# Antibody mutations against a ketosteroid isomerase-like protein

Our target is a ketosteroid isomerase-like protein from Propionibacteriales: MTSTPDLHTAAQAFVAEAERMTNQRDVDGIRDVFAEDGHQVAVLDGILIESRGIDEIHSAWRTMCAFMERRAMFVEKSLVAADRTTIVNEWTGTVAGRRSARGIEVWRRGEDGRVVDQRLYGFLDPRPESSPVAGLRMLASHPLTALALARARRNP

Our starting antibody Fv, numbered sequentially along each chain, is: VH: EVQLQQPGPVLVKPGASVRMSCKASGYKYTGYPMNWVKQSHGKSLEWIGIIRLSRSILKYNQKFKGKATLTVDTSSSTAYMELNSLTSEDSAVYYCTRFRRAFIPFFTKDYWGQGTSVTVSS VL: DVVLTQTPLSLPVNIGDQASISCKSTKSLEDKKGVLMLDWYLQKPGQSPQLLIYLAQIRASGVPDRFSGSGSGTDFTLKISRVEAEDLGVYYCFQDYDGGTFGSGTKLEIK

Computed backbone of the complex, before any changes:
């Protein structure tokens, strides 16, 4: 029987551990987080990466830890919400000393408390920004969406 | 279900060494950290050290450096502890255990072996 | 090195009494996100220790709601609202935030 304050406390502990593992490049620690048949989907800068089962997850995590070390990437994770099966955190990060990365993670756990499904949505490129330059990039890559947004702004 | 199996009681002579096992089952991957704990009769529990079965972590309580040696055999999911130069002060029950971890929130529980009783007598 | 000091060392009770056990740490067990890193164990006669409370306040699976934990920084309390015969044994606080350390133990026993 876990109360709402207990859920929040446990979720905070989970997010703290996830932050530590990321910043310390704890490659093998990921095997303690996920269930044997766990599933991870990451969408990073629009690139989809999917891992099924603990061996693929561990391999993908090893690669990500190597990338983060090479790029001097460090994160800060913050709990957004949790219930009995789900933890949601957001994160921000520095890449090569510049505060440019951000995202969210949704973790779903199974019966034994291990994660059975995790979704990561993030940007490692320093470009999620509010600026006219971002609007021009959107127009170049998604002109119909950009036009629809411009029309909506003109007459809401 | 996770189970930690330890051998039964052992009787050893002063000055000898003893090596005890802790076999993990019900968990298919051997990267799981293993802790060792001493309990002398009528005394509190003392943490000896921790070893990850992948050997990425190995740390000892300073009191037990030189006395205890922790090793692992990842192929058999078995952790080992060796105690050397045994004296009567080493007579105790020795547990292997997995403490709960923050990374497994909510309904996580610890797991303990049943303990190995070591008696050092002449 | 973190030292955990439990009081009392022996707590005689009658069945149905409330019981309260204190654990004090020489170092704060609060991490940077405000999480209190202290656990409570019960060792019943002839058994291995078993987790009772974790993160200062959360009952482990299968632990009755008569057990509760509280604390801050360095001071922690375990309470039993109505002691039952199955609650008898030795209670230990434990931290592994900075190396593993057990408290001295509190024996809960019948008067």
């Amino acid at each position: 029987m876990t109360s709402t304050p207990d859920l929040h406390t446990a979720a905070q502990a989970f997010v703290a551990e996830a932050e530590r593992m990321t910043n310390q490049r704890d490659v093998d620690g990921i095997r303690d987080v996920f269930a044997e048949d766990g599933h991870q989907v990451a969408v990073l800068d629009g690139i989809l990466i999917e891992s099924r089962g603990i061996d693929e997850i561990h391999s993908a995590w090893r690669t990500m830890c190597a990338f983060m070390e090479r790029r001097a990437m460090f994160v800060e994770k913050s709990l957004v919400a949790a219930d009995r099966t789900t933890i949601v955190n957001e994160w921000t990060g520095t890449v090569a000393g510049r505060r440019s990365a951000r995202g969210i993670e949704v973790w779903r756990r199974g019966e034994d408390g291990r994660v059975v499904d995790q979704r990561l949505y993030g940007f490692l490129d320093p470009r999620p920004e509010s600026s006219p330059v971002a609007g021009l990039r959107m127009l170049a890559s998604h002109p119909l969406t950009a036009l629809a947004l411009a029309r909506a702004r003109r007459n809401p | 279900e996770v189970q930690l199996q330890q051998p039964g009681p052992v009787l050893v002579k002063p000055g000898a060494s003893v090596r005890m096992s802790c076999k993990a089952s019900g968990y298919k991957y051997t990267g799981y950290p293993m802790n060792w704990v001493k309990q002398s009769h009528g005394k509190s529990l003392e943490w000896i050290g921790i070893i990850r079965l992948s050997r990425s972590i190995l740390k000892y309580n300073q009191k037990f450096k030189g006395k205890a040696t922790l090793t692992v055999d990842t192929s058999s999911s078995t952790a080992y502890m060796e105690l050397n130069s045994l004296t009567s002060e080493d007579s105790a029950v020795y547990y292997c255990t997995r403490f709960r971890r923050a990374f497994i929130p909510f309904f996580t529980k610890d797991y303990w072996g049943q303990g190995t009783s070591v008696t050092v007598s002449s | 090195d973190v030292v955990l000091t439990q009081t009392p060392l022996s707590l005689p009770v009658n069945i149905g009494d409330q019981a309260s056990i204190s654990c004090k740490s020489t170092k704060s067990l609060e991490d940077k996100k405000g999480v209190l890193m202290l656990d409570w164990y019960l060792q019943k006669p002839g058994q291995s220790p078993q987790l009772l409370i974790y993160l200062a306040q959360i009952r482990a699976s299968g632990v009755p709601d008569r057990f509760s934990g509280s604390g801050s920084g360095t001071d922690f309390t375990l309470k039993i609202s109505r002691v039952e015969a199955e609650d008898l044994g030795v209670y230990y606080c434990f931290q592994d935030y900075d190396g593993g350390t057990f408290g001295s133990g509190t024996k809960l026993e019948i008067k």

Every structure here, and every verdict on whether binding rises, falls or holds, comes from computation rather than measurement.

1. We begin with heavy Ser54→Tyr, in CDR-H2, where the serine hydrogen-bonds to target Asp28. Affinity is expected to stay about level. The tyrosine gives up that bond and rests against target Arg31, apparently an even trade. The starting antibody remains our template, the best design so far.

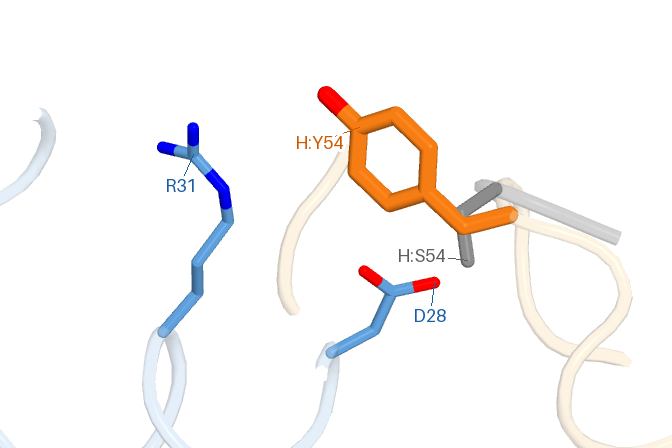
Heavy Ser54→Tyr near target Asp28 and Arg31, with the old side chain gray, the new one orange and target residues blue. Each close-up shows one of several predicted models, with close polar atoms joined by dashes; the description keeps to bonds found in a majority of the models.

2. Next comes heavy Ala102→Tyr + heavy Phe106→Tyr + light Ile58→Tyr. The alanine touches target Glu17; the phenylalanine, target Leu7, Ala10, Ile87 and Arg109; the isoleucine, target Asp6, Thr9 and Ala10. This combination is predicted to destabilize the complex severely. No reliable pose emerges, so crowding by the tyrosines is only a guess. We keep the template.

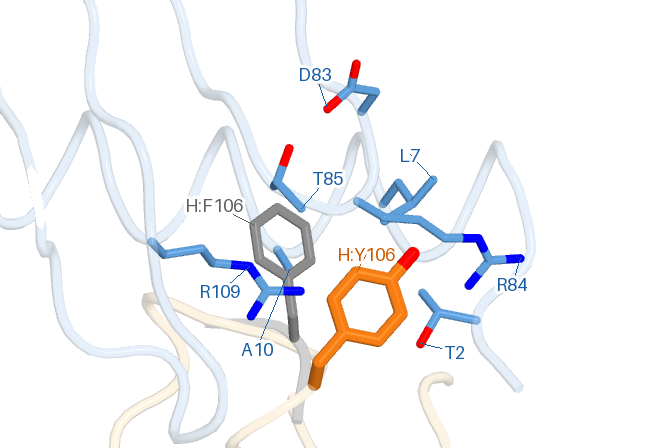
Heavy Phe106→Tyr, overlaid on the template's pose, near target Leu7, Ala10 and Arg109.

3. Heavy Ile104→Gln replaces a CDR-H3 residue lying against target Gly113 and Arg114. The mutation is expected to enhance affinity. Glutamine still touches Gly113 and hydrogen-bonds to the backbone of target Asp112. An amide probably suits this polar edge, with its available backbone groups, better than a hydrocarbon does. This becomes the template.

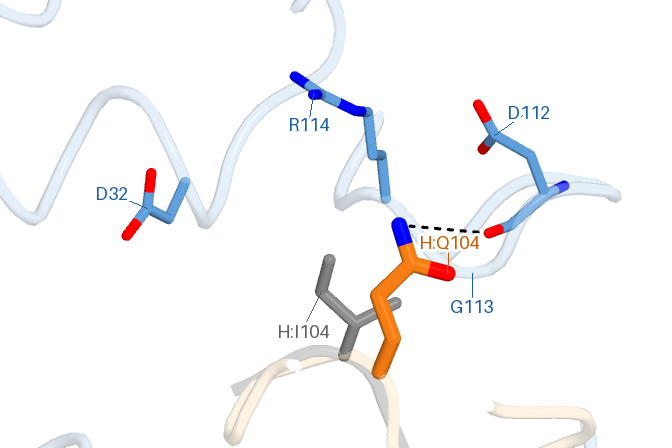
Heavy Ile104→Gln beside target Asp112, Gly113 and Arg114.

4. Heavy Ser56→Thr alters a CDR-H2 residue with no lasting target contact. Predicted stability hardly moves. Threonine touches and hydrogen-bonds to target Asp28, but an exposed bond may gain little over one to water. The template stands.

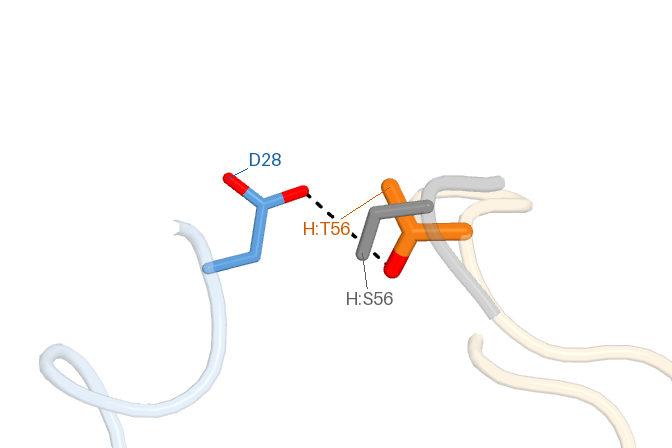
Heavy Ser56→Thr beside target Asp28.

5. Now consider heavy Ala102→Arg + Gln104→Lys + Phe106→His. These residues meet, respectively, target Glu17, the Asp112–Gly113 turn, and Leu7, Ala10 and Arg109. Together the mutations are expected to reduce affinity. Arginine forms a salt bridge with Glu17, but lysine loses its hold on the target, and histidine leaves Ala10, hydrogen-bonding to target Arg109 and the Arg84 backbone. The lost backbone bond and nonpolar packing plausibly outweigh the gains. Nothing carries forward.

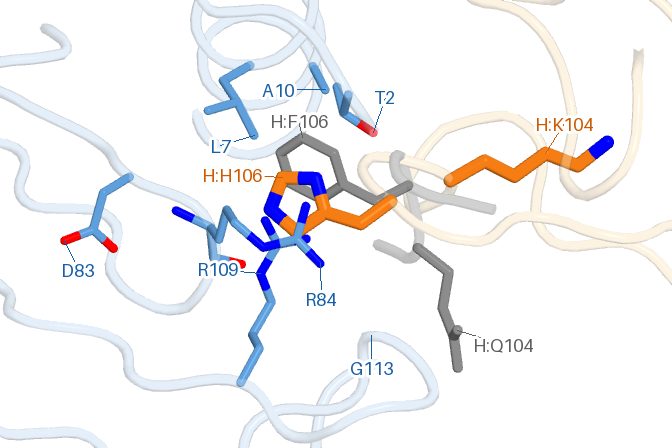
Heavy Phe106→His and Gln104→Lys with target Leu7, Ala10, Arg84, Arg109 and Gly113.

6. In heavy Arg52→Tyr + light Asp31→Thr, the arginine starts with salt bridges to target Asp26 and Asp32, while the aspartate grazes target Ala16. A sharp reduction in affinity is expected. Tyrosine only brushes Asp26, and threonine makes no stable contact. Leaving that acidic patch without a compensating partner may be costly, though the light mutation could also contribute. We retain the template.

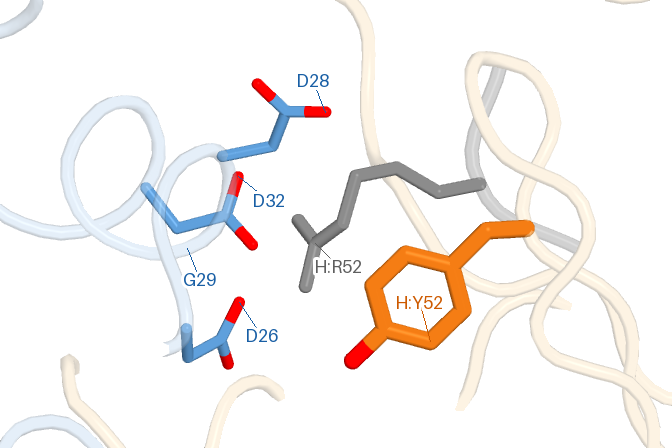
Heavy Arg52→Tyr facing target Asp26, Asp28 and Asp32.

7. We turn to heavy Ala102→Arg + light Lys33→His. The alanine touches target Glu17. The CDR-L1 lysine lies along target Val15 and Ala16, pairs with Glu19 and hydrogen-bonds to the Lys77 backbone. The pair is predicted to stabilize the complex. Arginine forms a salt bridge with Glu17, despite nearby target Arg20. Histidine keeps the Ala16 and Lys77 contacts and hydrogen-bonds to Glu19. Heavy Pro105 and Phe106 also gain target Ala13 and Phe14, respectively. Better charge pairing and seating may both help, though we cannot divide the credit. Both mutations enter the template.

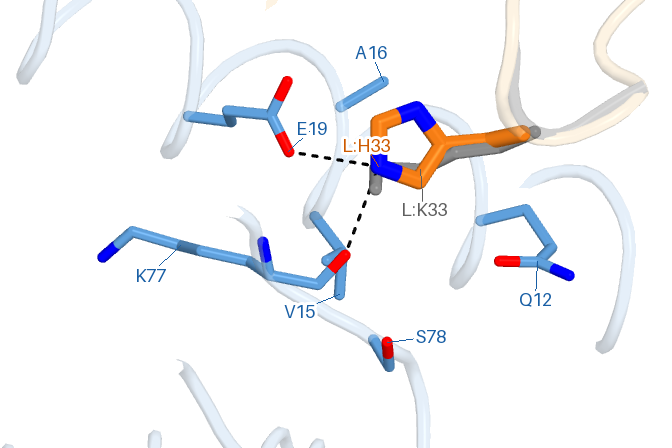
Light Lys33→His among target Ala16, Glu19 and Lys77.

8. Heavy Lys28→Asn + Tyr29→Thr takes us to CDR-H1, where lysine skims target Glu36 and tyrosine leans on target Arg31. Expected affinity is essentially unchanged. Asparagine grazes both residues, threonine loses contact, and heavy Arg101 gains a salt bridge to target Asp32. These CDR-H1 positions seem peripheral, and the template stays.

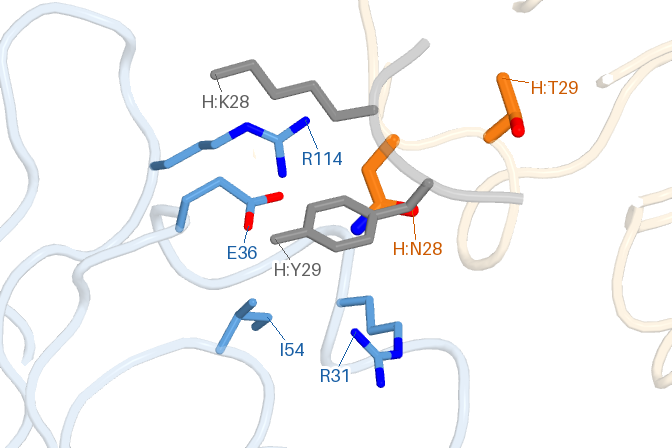
Heavy Tyr29→Thr and Lys28→Asn near target Arg31 and Glu36.

9. Our next design is heavy Gly31→Ser + heavy Pro105→Trp + light Val35→Phe. The glycine has no regular partner, the proline sits on target Ala10, Ala13 and Phe14, and the valine on target Gln12 and Ala13. The complex is predicted to be strongly destabilized, and its pose is uncertain. Large rings may not fit so close to the target helix, and losing proline could reshape CDR-H3. We set this design aside.

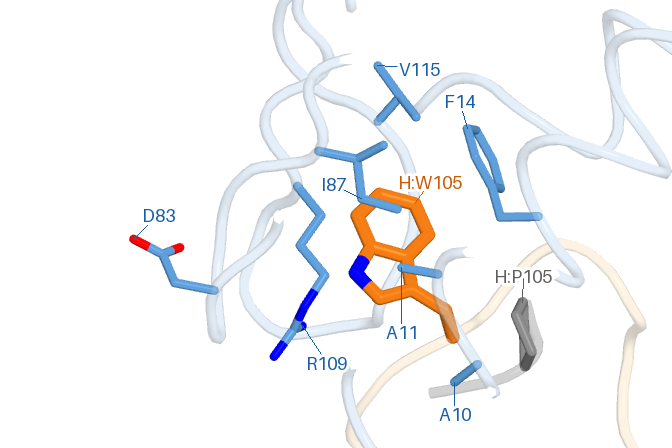
Heavy Pro105→Trp with target Ala10, Ala11 and Phe14.

10. Take heavy Tyr29→Met + Phe103→Leu + Phe106→Leu. Tyr29 touches target Arg31; Phe103 covers target Phe14, Glu17, Ala18, Met21 and Val33; Phe106 nestles among target Leu7, Ala10, Ala11, Phe14, Ile87 and Arg109. We expect these mutations to reduce affinity. Methionine makes no lasting contact, Leu103 retains Glu17, Met21 and Val33, and Leu106 keeps Leu7 and Ala10 but loses the rest of its pocket. That underfilled pocket is a plausible cause, though not an isolated one. The template is unchanged.

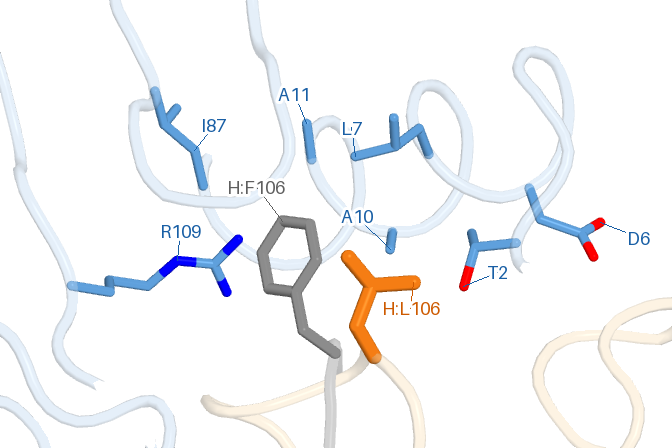
Heavy Phe106→Leu among target Leu7, Ala10, Ile87 and Arg109.

11. Heavy Arg102→His + light Leu55→Gly changes the salt-bridge partner of target Glu17 and a CDR-L2 residue resting on target Thr9 and Ala13. Marked destabilization of the complex is predicted. Histidine touches Glu17 without the salt bridge, glycine loses the helix, and heavy Pro105 and Phe106 shed some packing. Both charge pairing and light-chain support probably suffer. Neither mutation is kept.

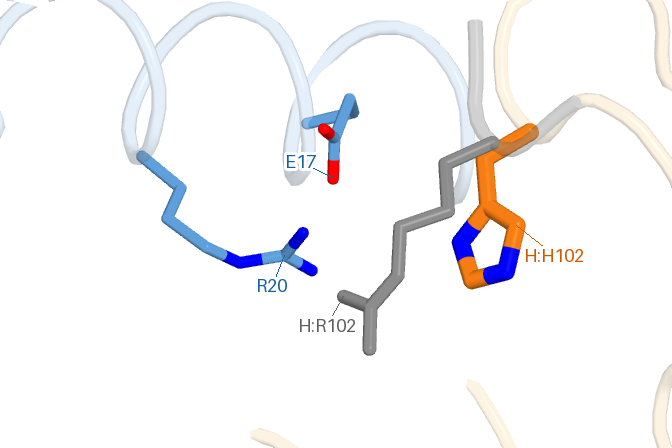
Heavy Arg102→His near target Glu17 and Arg20.

12. With heavy Arg101→Ile + Phe106→Pro, we replace an arginine close to the like-charged target Arg114 and the ring in the Leu7–Phe14–Ile87 pocket. This design is expected to reduce affinity. Isoleucine lies against target Asp32, while proline reaches only Leu7. Any relief from charge repulsion seems too small to pay for the vacated pocket. We stay with the template.

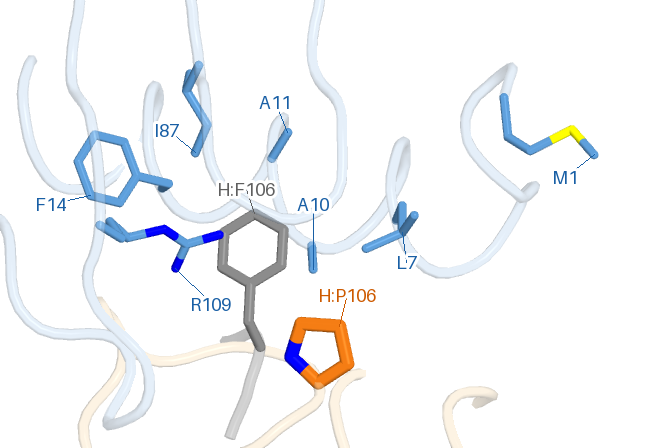
Heavy Phe106→Pro with target Leu7, Phe14, Ile87 and Arg109.

13. Light Gln57→Ser shortens a CDR-L2 side chain that hydrogen-bonds to target Asp6 and Thr9. The complex is predicted to be about as stable as before. Serine merely grazes Asp6, suggesting that those bonds contribute little overall. The template holds.

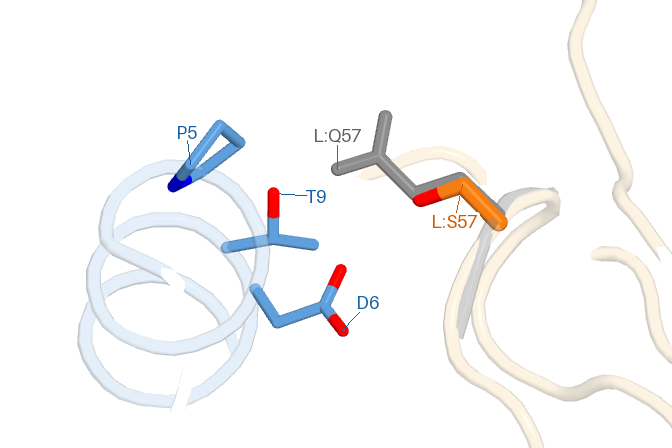
Light Gln57→Ser beside target Asp6 and Thr9.

14. Here we have heavy Thr30→Asp + heavy Phe103→Leu + light Tyr97→Lys. Only the phenylalanine has steady contacts, with target Phe14, Glu17, Ala18, Met21 and Val33. Enhanced affinity is expected. Leucine lies against target Glu17, Gly29, Asp32 and Val33, and heavy Arg101 gains a salt bridge to Asp32. The new aspartate and lysine make no lasting contact. Leucine may let the loop settle better with Phe106 intact, unlike in design 10, but longer-range charge effects could also matter. All three mutations join the template.

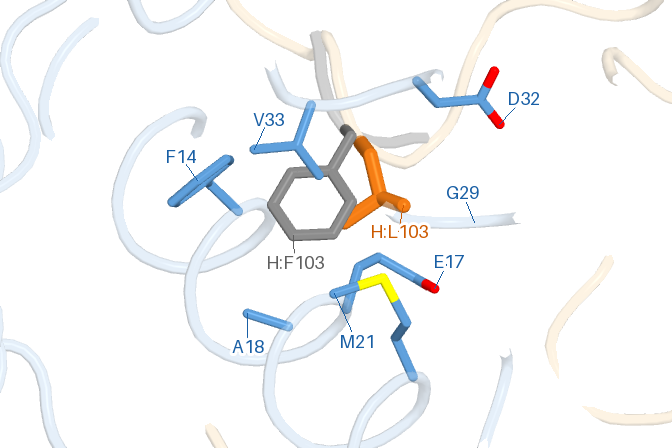
Heavy Phe103→Leu among target Glu17, Gly29, Asp32 and Val33.

15. Heavy Phe106→Gly removes the side chain contacting target Leu7, Ala10, Ala11, Phe14, Ile87 and Arg109. On its own, this is predicted to destabilize the complex. Glycine holds none of those contacts and may loosen the loop. That supports a role for the ring, which our template keeps.

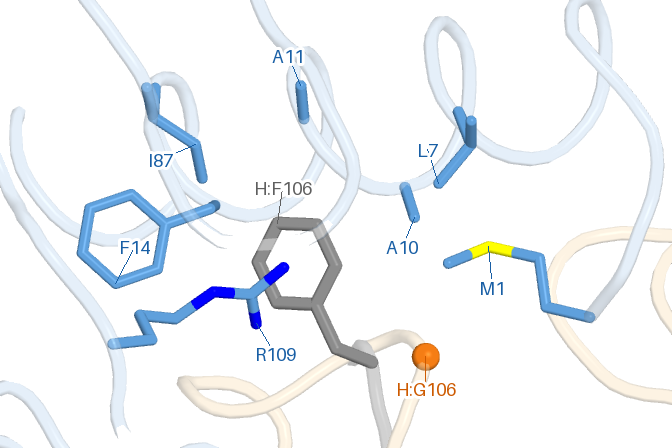
Heavy Phe106→Gly with target Leu7, Ala10, Phe14 and Ile87.

16. Now take heavy Tyr32→Lys + Arg52→Gln + Arg101→Asn. The tyrosine touches target Asp32, Arg52 pairs with target Asp26, and Arg101 pairs with Asp32 near target Arg114. Little change in affinity is expected. Lysine takes over the Asp32 salt bridge, asparagine hydrogen-bonds there, and although glutamine loses contact, heavy Arg55 picks up Asp26. The acidic patch thus seems to accept positive charge from different positions. The template stays.

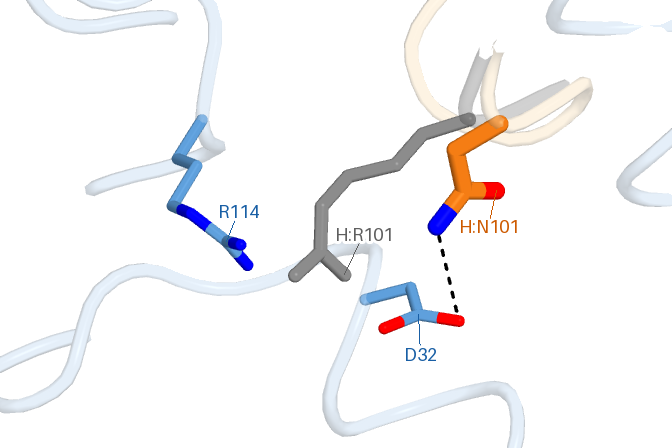
Heavy Arg101→Asn near target Asp32 and Arg114.

Design 14 is our best overall, with a confidently modelled interface and much higher expected affinity than the starting antibody. It carries heavy Thr30→Asp + Ala102→Arg + Phe103→Leu + Ile104→Gln, and light Lys33→His + Tyr97→Lys.

Its sequence is: VH: EVQLQQPGPVLVKPGASVRMSCKASGYKYDGYPMNWVKQSHGKSLEWIGIIRLSRSILKYNQKFKGKATLTVDTSSSTAYMELNSLTSEDSAVYYCTRFRRRLQPFFTKDYWGQGTSVTVSS VL: DVVLTQTPLSLPVNIGDQASISCKSTKSLEDKHGVLMLDWYLQKPGQSPQLLIYLAQIRASGVPDRFSGSGSGTDFTLKISRVEAEDLGVYYCFQDKDGGTFGSGTKLEIK

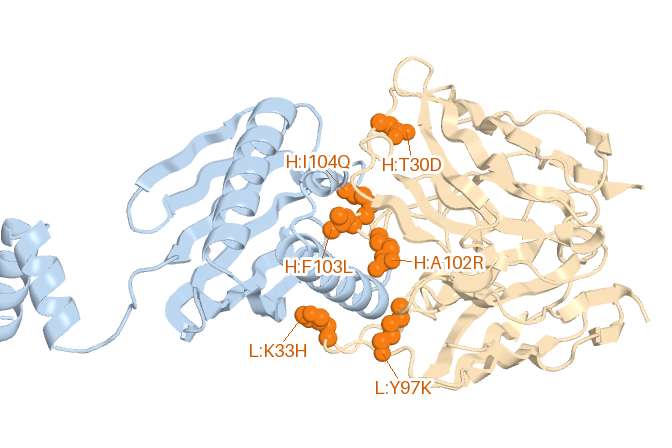
The final complex, with the target pale blue, the antibody pale orange and the mutated side chains as orange spheres.

So what does this target want? The predictions favor a CDR-H3 with phenylalanine at heavy 106, filling the pocket around target Leu7, Phe14 and Ile87, and a polar amide at heavy 104, within reach of the target backbone. Leucine at heavy 103 and arginine at heavy 102, opposite target Glu17, also fit, though neither is tested alone. Target Asp26 and Asp32 appear to want positive partners, supplied here by heavy Arg52 and Arg101.

Along the target's first helix, the predictions favor keeping the compact nonpolar heavy Pro105 and light Val35, Leu55 and Ile58, with a hydrogen-bonding residue at light 33 facing target Glu19; this evidence comes from combined mutations. Heavy 28, 29, 54 and 56 and light 57 look more forgiving. They argue against crowding the helix with large rings, leaving the acidic patch unpaired, or emptying the pocket that heavy Phe106 fills.